# A minibinder against a DUF2690 domain-containing protein

The binder covers a surface made mostly of loops, with one strand histidine, on a DUF2690 domain-containing protein from Phytohabitans suffuscus. This patch mixes hydrophobic side chains with accessible backbone, and the 91-residue minibinder meets it mainly through helices 2 and 3. Every structure and binding outcome here comes from computation, not experiment.

Target sequence: MGVRSRTASGIAALALAAGLLAVPSPANAAAGCYGSGNPIMLSCNGREPTSYGCDADAVTLVEVDYWGTVALRYSRACHAAWARWTNHSPSGVVATVRIEGSANTYETHTAGYGYEVKWTRMVSFSQYVRACLLKKAPTGDIYKECTPYR

Starting binder: MTDAEFEANARIVARAPADDPAALRRLFALINALRRRLIRGGRVDGPAFDRADERLFRLLERFERAPRRERRELFRQFRQVLEEFRRLLAQ

Folding the sequences together gives this model.
Amino acid sequence: MGVRSRTASGIAALALAAGLLAVPSPANAAAGCYGSGNPIMLSCNGREPTSYGCDADAVTLVEVDYWGTVALRYSRACHAAWARWTNHSPSGVVATVRIEGSANTYETHTAGYGYEVKWTRMVSFSQYVRACLLKKAPTGDIYKECTPYR
Amino acid sequence: MTDAEFEANARIVARAPADDPAALRRLFALINALRRRLIRGGRVDGPAFDRADERLFRLLERFERAPRRERRELFRQFRQVLEEFRRLLAQ
């Protein structure tokens, strides 16, 4: 169990006393974004991955290490991606987590606690996408590391 | 969505005017229902699924920017995507 803010209904929660294992449940929580809402949503752009069940079938396409792990998360059911960052240290990190798409960019800021997990809103996977972490130096310079585009 | 609910909605969509916003909501719900069944059934690892999926999301991008006069044609193309997913599920 991580320090992530996933909904408890995520399968990654603990588990699984019986989690053994058994036959995996179908991914019936991954409803997708298009066709829902009022007005009708046409993509997952700007939506939270947990609010639409997109985290239920998410996989990591690629990741890089930069002040923790920066992961590019992808849901086939939602046709969407977002950035997730995980701090593996007891020391806090003040940084910006960003998902960069060729047409859309969203970001969020860390709270600065140890073992923090932070993620962004989604971008549609109909564009090239990458996950980034931006760190401000004491000089004011911004340093940025990103996954490859996918 | 049960099979009966799906079929009732499909009949409503088939009779609806091509630019009816309520018919469009139902059409997206039907497409999403079939797409989710294919994904749950692990039936997503083929070029036919990939082509239908790519077409769906390109149409959604076009629809987001399309002027009103183009919506009848886009509605027709979404109906074709529904039938593509239906054929895939029937295989």
């Amino acid at each position: 169990m991580g320090v992530r803010s996933r909904t408890a209904s995520g399968i990654a929660a603990l588990a699984l006393a019986a989690g053994l294992l058994a036959v995996p449940s179908p991914a019936n929580a991954a409803a997708g974004c298009y066709g829902s809402g009022n007005p009708i949503m046409l993509s997952c752009n700007g939506r939270e991955p947990t609010s639409y069940g997109c985290d239920a079938d998410a996989v990591t396409l690629v990741e890089v290490d930069y002040w923790g792990t920066v992961a590019l998360r992808y849901s086939r059911a939602c046709h969407a991606a977002w950035a997730r960052w995980t701090n593996h240290s007891p020391s806090g990190v003040v940084a910006t987590v960003r998902i960069e798409g060729s047409a859309n960019t969203y970001e969020t800021h860390t709270a600065g606690y140890g073992y923090e997990v932070k993620w962004t809103r989604m971008v549609s996977f109909s564009q090239y996408v990458r996950a980034c972490l931006l760190k401000k130096a004491p000089t004011g310079d911004i340093y940025k590391e990103c996954t490859p585009y996918r | 969505m049960t099979d009966a609910e799906f079929e009732a909605n499909a009949r409503i969509v088939a009779r609806a005017p091509a630019d009816d916003p309520a018919a469009l909501r139902r059409l997206f719900a039907l497409i999403n229902a079939l797409r989710r069944r294919l994904i749950r059934g692990g039936r997503v690892d083929g070029p036919a699924f990939d082509r239908a999926d790519e077409r769906l999301f390109r149409l959604l991008e076009r629809f987001e920017r399309a002027p009103r006069r183009e919506r009848r044609e886009l509605f027709r193309q979404f109906r074709q995507v529904l039938e593509e997913f239906r054929r895939l599920l029937a295989q």

Each variant is made from, and compared with, the parent, meaning the best design so far. Residues belong to the binder unless assigned to the target.

## Helix 2 and the loop around target I40

Q: In helix 2, R25 hydrogen-bonds to the backbone of target G37 and rests against target I40. What is the expected effect of R25L?

A: It is expected to diminish binding greatly. Leucine still meets target I40, but its side chain cannot form hydrogen bonds, which probably explains the loss.

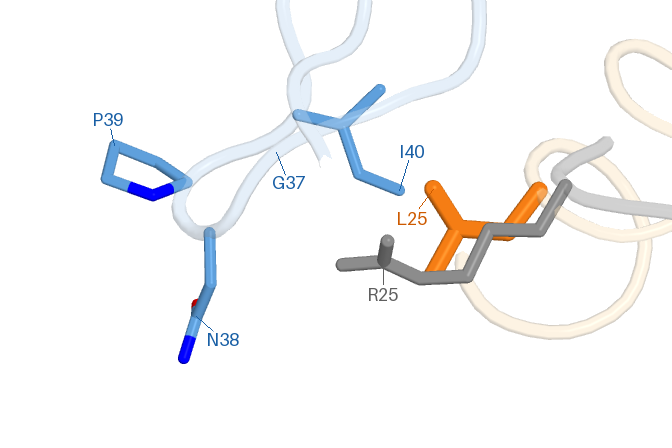
R25L is shown with target G37, N38, P39 and I40, with the old side chain gray, the new one orange and the target blue. Throughout, dashed lines are the polar contacts of just the one model drawn; some don't hold up in repeat predictions, and the text doesn't count them.

Q: F28 lies against target Y34, G35, I40 and L42, while I39, further along helix 2, contacts target R76. Is F28G/I39K an improvement or a regression?

A: A large predicted regression, with no reliable placement on the target. Glycine removes the ring and favors helices poorly, while lysine brings positive charge toward an arginine. Either could be responsible.

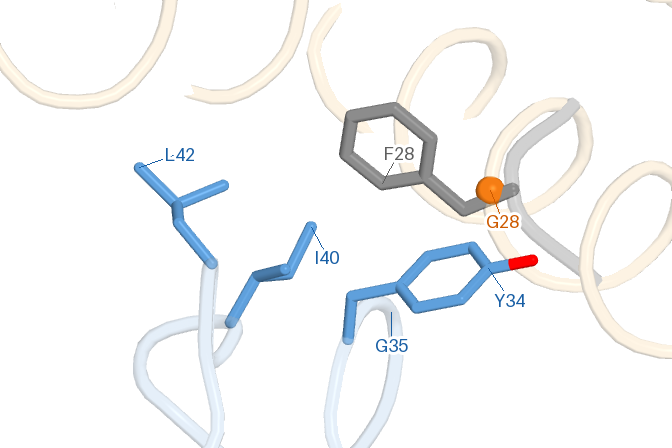
F28G is superimposed on the parent's pose, beside target Y34, G35, I40 and L42.

Q: R25 and F28 both contact target I40 and the loop around it. How does R25L/F28M alter the interaction?

A: The modelled interaction is greatly diminished. L25 loses the hydrogen bond, M28 reaches only target L42, and E64 leaves that leucine. Methionine seems to cover less than the ring, though R25L alone already fares badly.

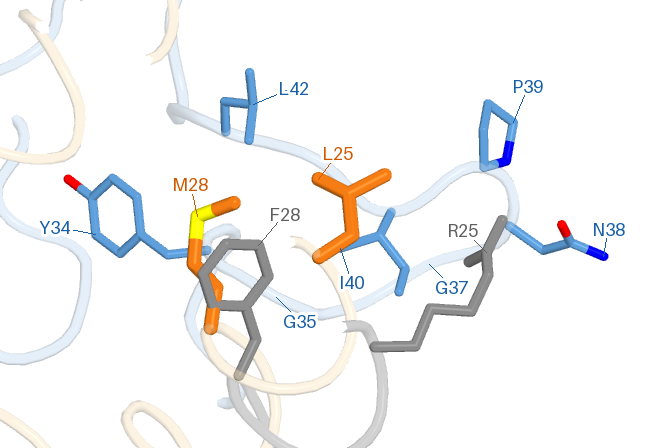
R25L/F28M is shown with target Y34, G35, G37, I40, L42 and neighbors.

## Helix 2 near target A31, Y34 and R76

Q: R36, in helix 2, rests against target A31. Is R36Q predicted to be a stronger binder than the parent?

A: Yes, stronger, and it becomes the parent. Q36 keeps that contact, reaches target A77 and hydrogen-bonds to its backbone. The shorter, neutral amide probably fits this backbone better than arginine does.

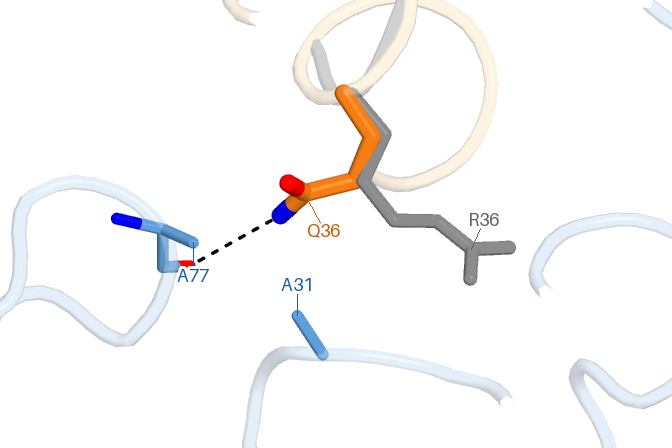
R36Q is shown near target A31 and A77, with the old binder overlaid on the new pose.

Q: Q36 now engages target A31 and A77, while R40 in the same helix has no lasting target contact. True or false: Q36R/R40S would cost some binding.

A: True, binding is predicted to fall. The pose shifts, R36 touches only target A31, and S40 makes no stable contact. Losing the bond to target A77 is the likely cause, although R40S may contribute.

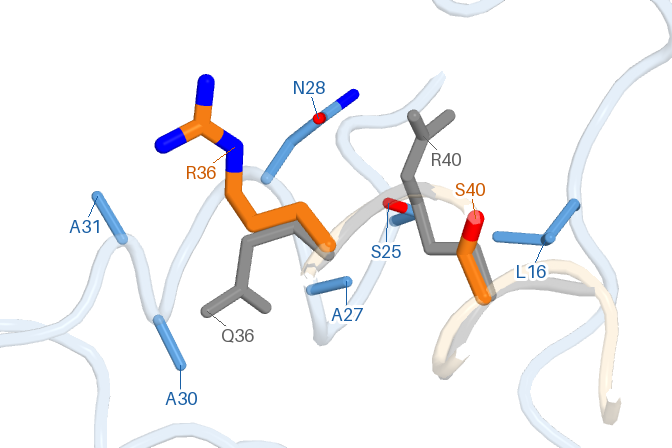
Q36R/R40S is shown near target A27, N28, A30 and A31, with the old binder overlaid on the new pose.

Q: N32 in helix 2 hydrogen-bonds to target Y34 and the backbone of target A31. It also leans on that tyrosine, as does L56 in helix 3. How does N32S/L56F change affinity?

A: It probably lowers it sharply. Both new residues touch target Y34, but the pose shifts, position 32 loses its hydrogen bonds, and R25 releases target G37. Serine may be too short, or phenylalanine too bulky.

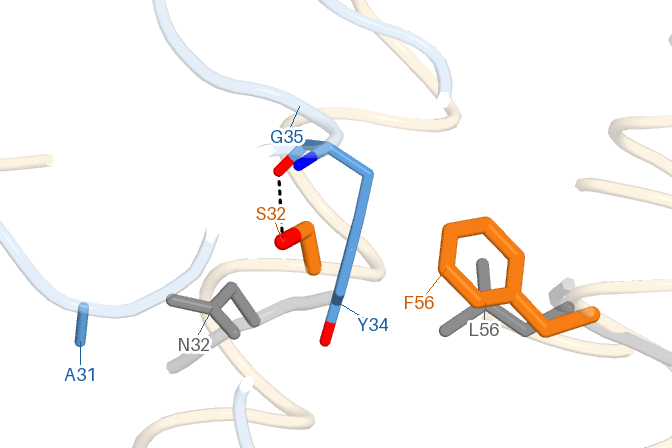
N32S/L56F is shown with target A31, Y34 and G35.

Q: I39 in helix 2 and V44 in the following loop both lie against target R76. What should I39R/V44D do to binding?

A: It is expected to diminish it greatly, and no dependable pose emerges. Aspartate could in principle pair with the target's arginine, but nonpolar contact may matter more here, or R39 may repel it.

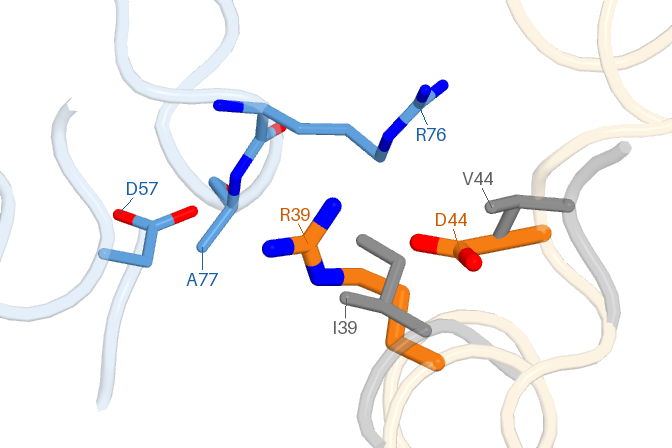
I39R/V44D is superimposed on the parent's pose, beside target D57, R76 and A77.

## Helices 2 and 3 around target Y34, L42 and H79

Q: In this parent, R25 contacts target I40 and bonds to the backbone of target G35 and G37. F57 in helix 3 meets target Y34 and H79. Is R25A/F57Y a step forward or back?

A: A long step back in predicted binding, with no trustworthy pose. Alanine cannot supply arginine's hydrogen bonds, which could be enough to explain it. The effect of tyrosine's added hydroxyl remains unknown.

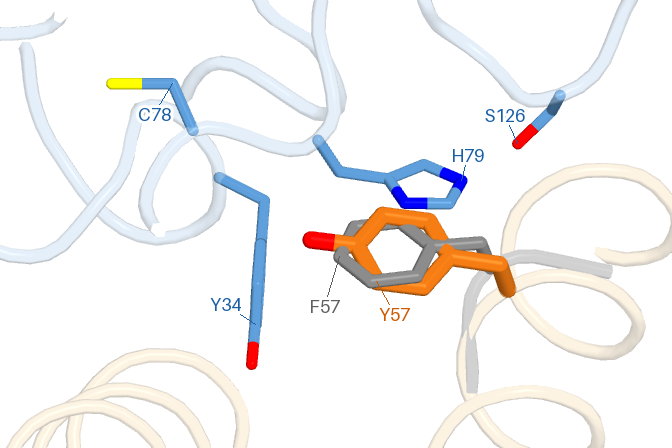
F57Y is shown with target Y34, C78, H79 and S126.

Q: I31, in helix 2, only grazes target Y34. How does I31V alter the interaction?

A: The computed interaction is much diminished. V31 has no lasting contact, and the binder shifts. R25 trades its backbone bond from target G37 to I40, N32 trades from target A31 to Y34, and F28 leaves target I40. Isoleucine's extra carbon may help position the helix.

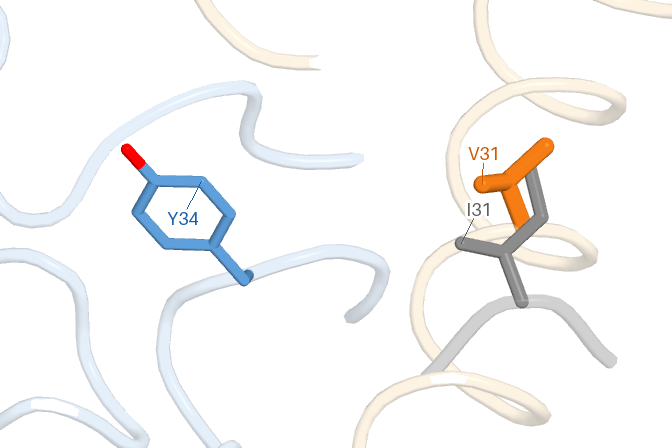
I31V is shown beside target Y34.

Q: In helix 3, E61 contacts target S126 and E64 contacts target L42. Is E61T/E64Y a stronger binder?

A: No, it is predicted to be far weaker. Both new side chains merely brush their partners. In the shifted pose, N32 gains a backbone bond to target Y34, but R25 loses target G37 and F28 loses target G35 and I40. The larger tyrosine may fit poorly, though its effect is not isolated.

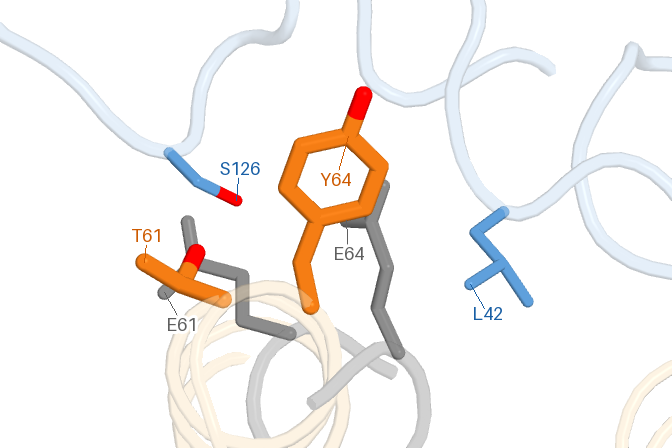
E61T/E64Y is shown with target L42 and S126.

Q: R37 in helix 2 has no steady partner on the target, while F63 in helix 3 lies against target L42. True or false: R37Q/F63A would retain binding.

A: False, much of the predicted binding is lost. Neither new residue holds a target contact. The pose shifts, R25 moves its bond from target G37 to I40, and F28 leaves target G35 and I40. Removing the ring beside target L42 plausibly hurts, but R37Q may too.

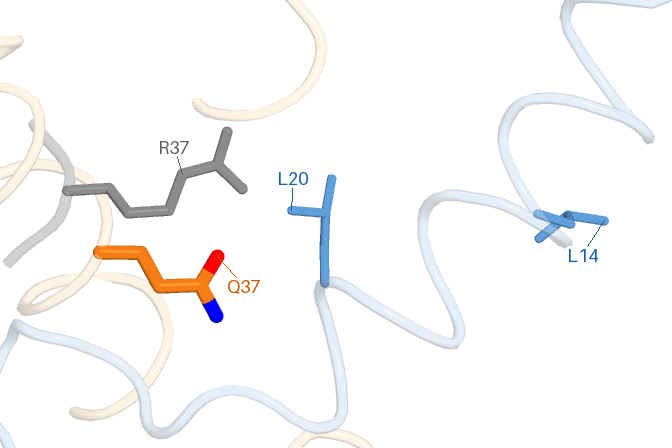
R37Q is shown with target L14 and L20.

Q: R37 makes no persistent contact with the target. How does R37V alone change affinity?

A: It probably lowers it. V37 also lacks stable contacts, and the pose shifts. The contacts do not explain the result, though valine is generally less suited to helices than arginine.

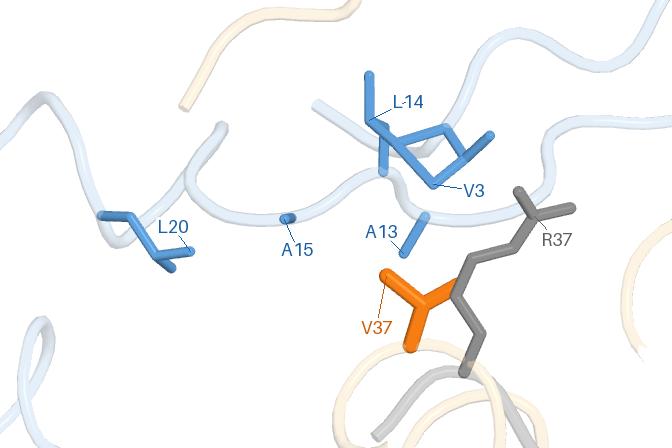
R37V is shown with target V3, A13, L14, A15 and L20.

Q: On helix 3, F57 rests against target Y34 and H79, and E61 against target S126. What is the expected effect of F57T/E61T?

A: It is expected to enhance binding, and both mutations are carried forward. T57 hydrogen-bonds to target H79 and contacts both it and target S126, which T61 only skims. As the pose shifts, R25 moves its backbone bond from target G37 to I40 and reaches target L42. A29 meets target I40, F28 leaves it, and N32 releases target A31.

A small hydroxyl-bearing side chain may suit the histidine better than a ring does. Neither mutation is tested alone, however, and similar helix 2 rearrangements occur in variants predicted to be weaker.

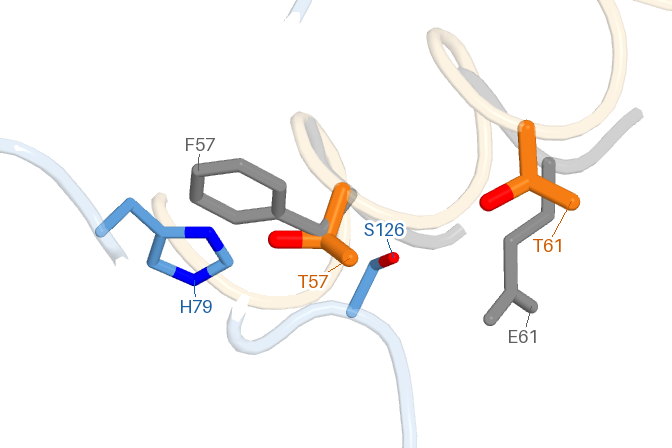
F57T/E61T is shown near target H79 and S126, with the old binder overlaid on the new pose.

## The face over target Y34 and the outer helices

Q: R35 in helix 2 leans on target Y34 and bonds to the backbone of target R76. E83 in helix 4 grazes target G10 and A13. Is R35Q/E83R an improvement or a regression?

A: A large predicted regression, without a credible pose. Glutamine may be too short to bridge the target's loops, though the charge reversal at 83 could also matter.

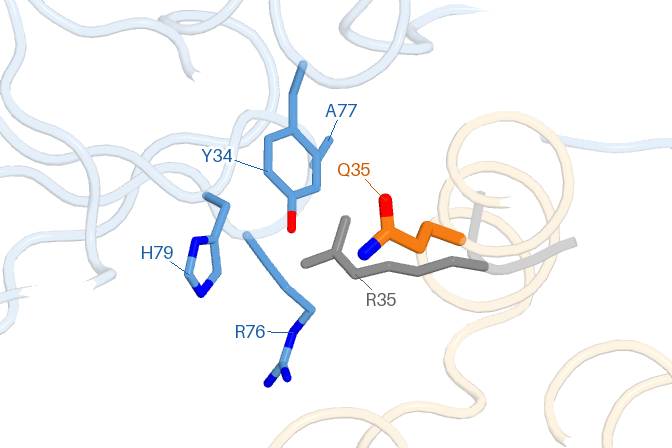
R35Q is superimposed on the parent's pose, beside target Y34, R76, A77 and H79.

Q: In helix 3, D53 lightly touches target H79 and L56 lightly touches target Y34. How does D53N/L56V alter the interaction?

A: The predicted interaction is greatly diminished, and the binder cannot be placed reliably. Such faint contacts do not explain this. Losing a charge or shortening the leucine might disturb the binder's own structure.

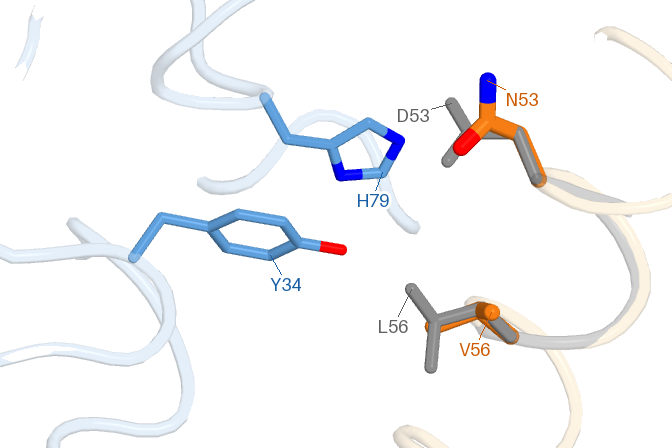
D53N/L56V is superimposed on the parent's pose, beside target Y34 and H79.

Q: F28 now covers target Y34, G35 and L42, while L82 in helix 4 has no regular target contact. Is F28L/L82A a stronger binder?

A: No, it is modelled as far weaker and adopts a different pose. L28 keeps only target Y34, and A82 makes no steady contact. Leucine probably cannot match the ring's breadth, and alanine may loosen the helical bundle.

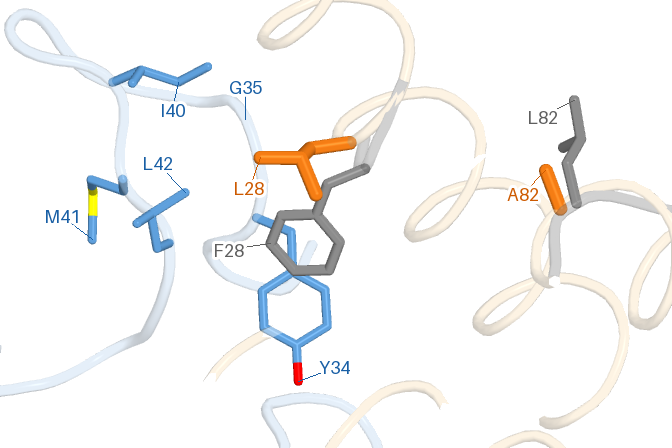
F28L/L82A is shown near target Y34, G35, I40, M41 and L42, with the old binder overlaid on the new pose.

Q: Neither F6 in helix 1 nor R79 in helix 4 consistently touches the target. True or false: F6E/R79L would cost some binding.

A: True, the predicted loss is large. The new residues also lack steady contacts, yet the pose shifts. N32 regains its bond to target A31, while R25 loses its bond to target I40 and contact with target L42, and F28 leaves target G35. The cause is presumably indirect, perhaps altered packing within the binder.

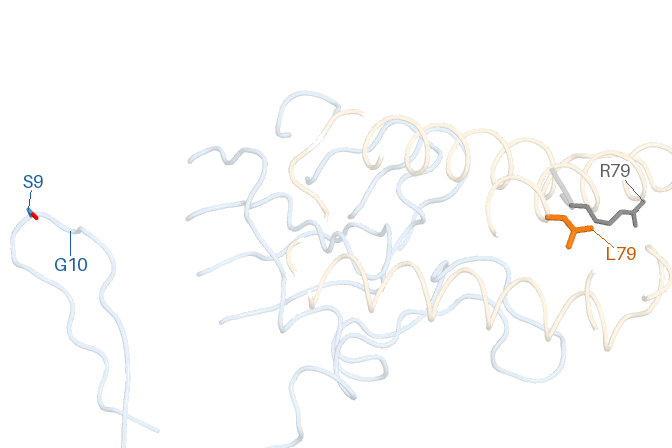
R79L is shown with target S9 and G10.

Q: L60 in helix 3 rests against target Y34, and E83 in helix 4 brushes target G10 and A13. How does L60V/E83N change affinity?

A: It probably raises it, and both mutations are kept. The pose shifts, V60 settles against target L42, and N83 has no lasting contact. The smaller hydrophobic side chain may seat helix 3 better, but removing the charge at 83 could also contribute.

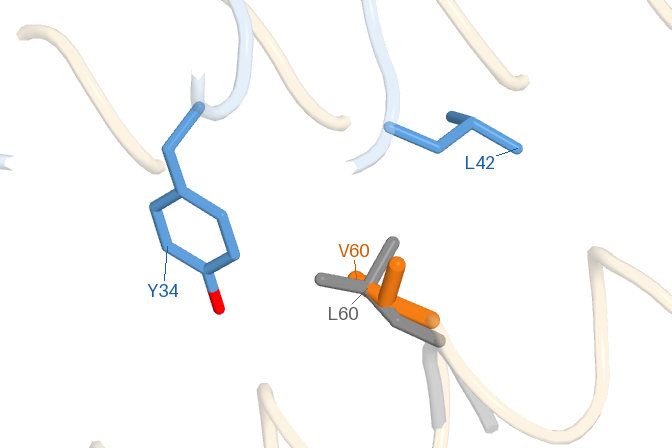
L60V is shown with target Y34 and L42.

## The complete interface

The best design carries R36Q/F57T/L60V/E61T/E83N. It is predicted to bind far better than the starting binder, with a confidently modelled interface.

Final binder: MTDAEFEANARIVARAPADDPAALRRLFALINALRQRLIRGGRVDGPAFDRADERLTRLVTRFERAPRRERRELFRQFRQVLNEFRRLLAQ

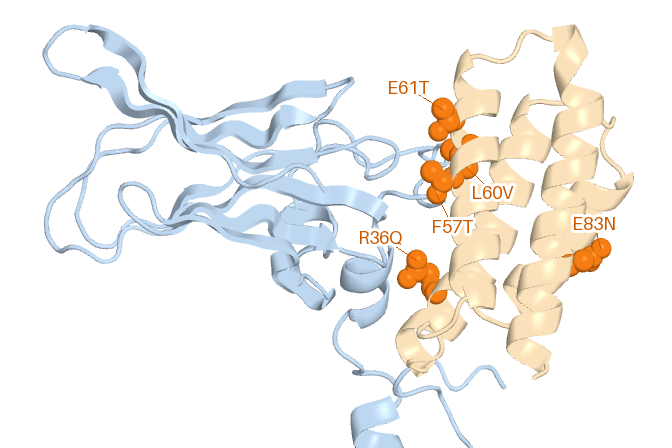
The final complex is shown with the target pale blue, the binder pale orange and side chains that differ from the start as orange spheres.

The predictions favor a hydrophobic center edged by hydrogen bonds, mostly to the target's loop backbone. F28 provides a broad ring over target Y34, G35 and L42. V60, F63 and E64 gather around target L42, A29 meets target I40, and the nonpolar I39 and V44 lie against target R76.

The favored polar residues are long arginines at 25 and 35, amides at 32 and 36, and a small hydroxyl at 57. R25 bonds to the backbone of target I40, N32 to that of Y34, R35 to that of R76 and A77, and Q36 to that of A77. T57 bonds to target H79. Among the retained mutations, only R36Q shows a predicted benefit on its own.

The predictions argue against removing the hydrogen-bonding side chain at 25 or placing valine at 31 or 37. With less certainty, because the mutations come in pairs, they also disfavor shrinking F28, N32, R35 or F63 and putting charges at 39 and 44. Even positions with little target contact call for care, since changing them can move the whole modelled pose.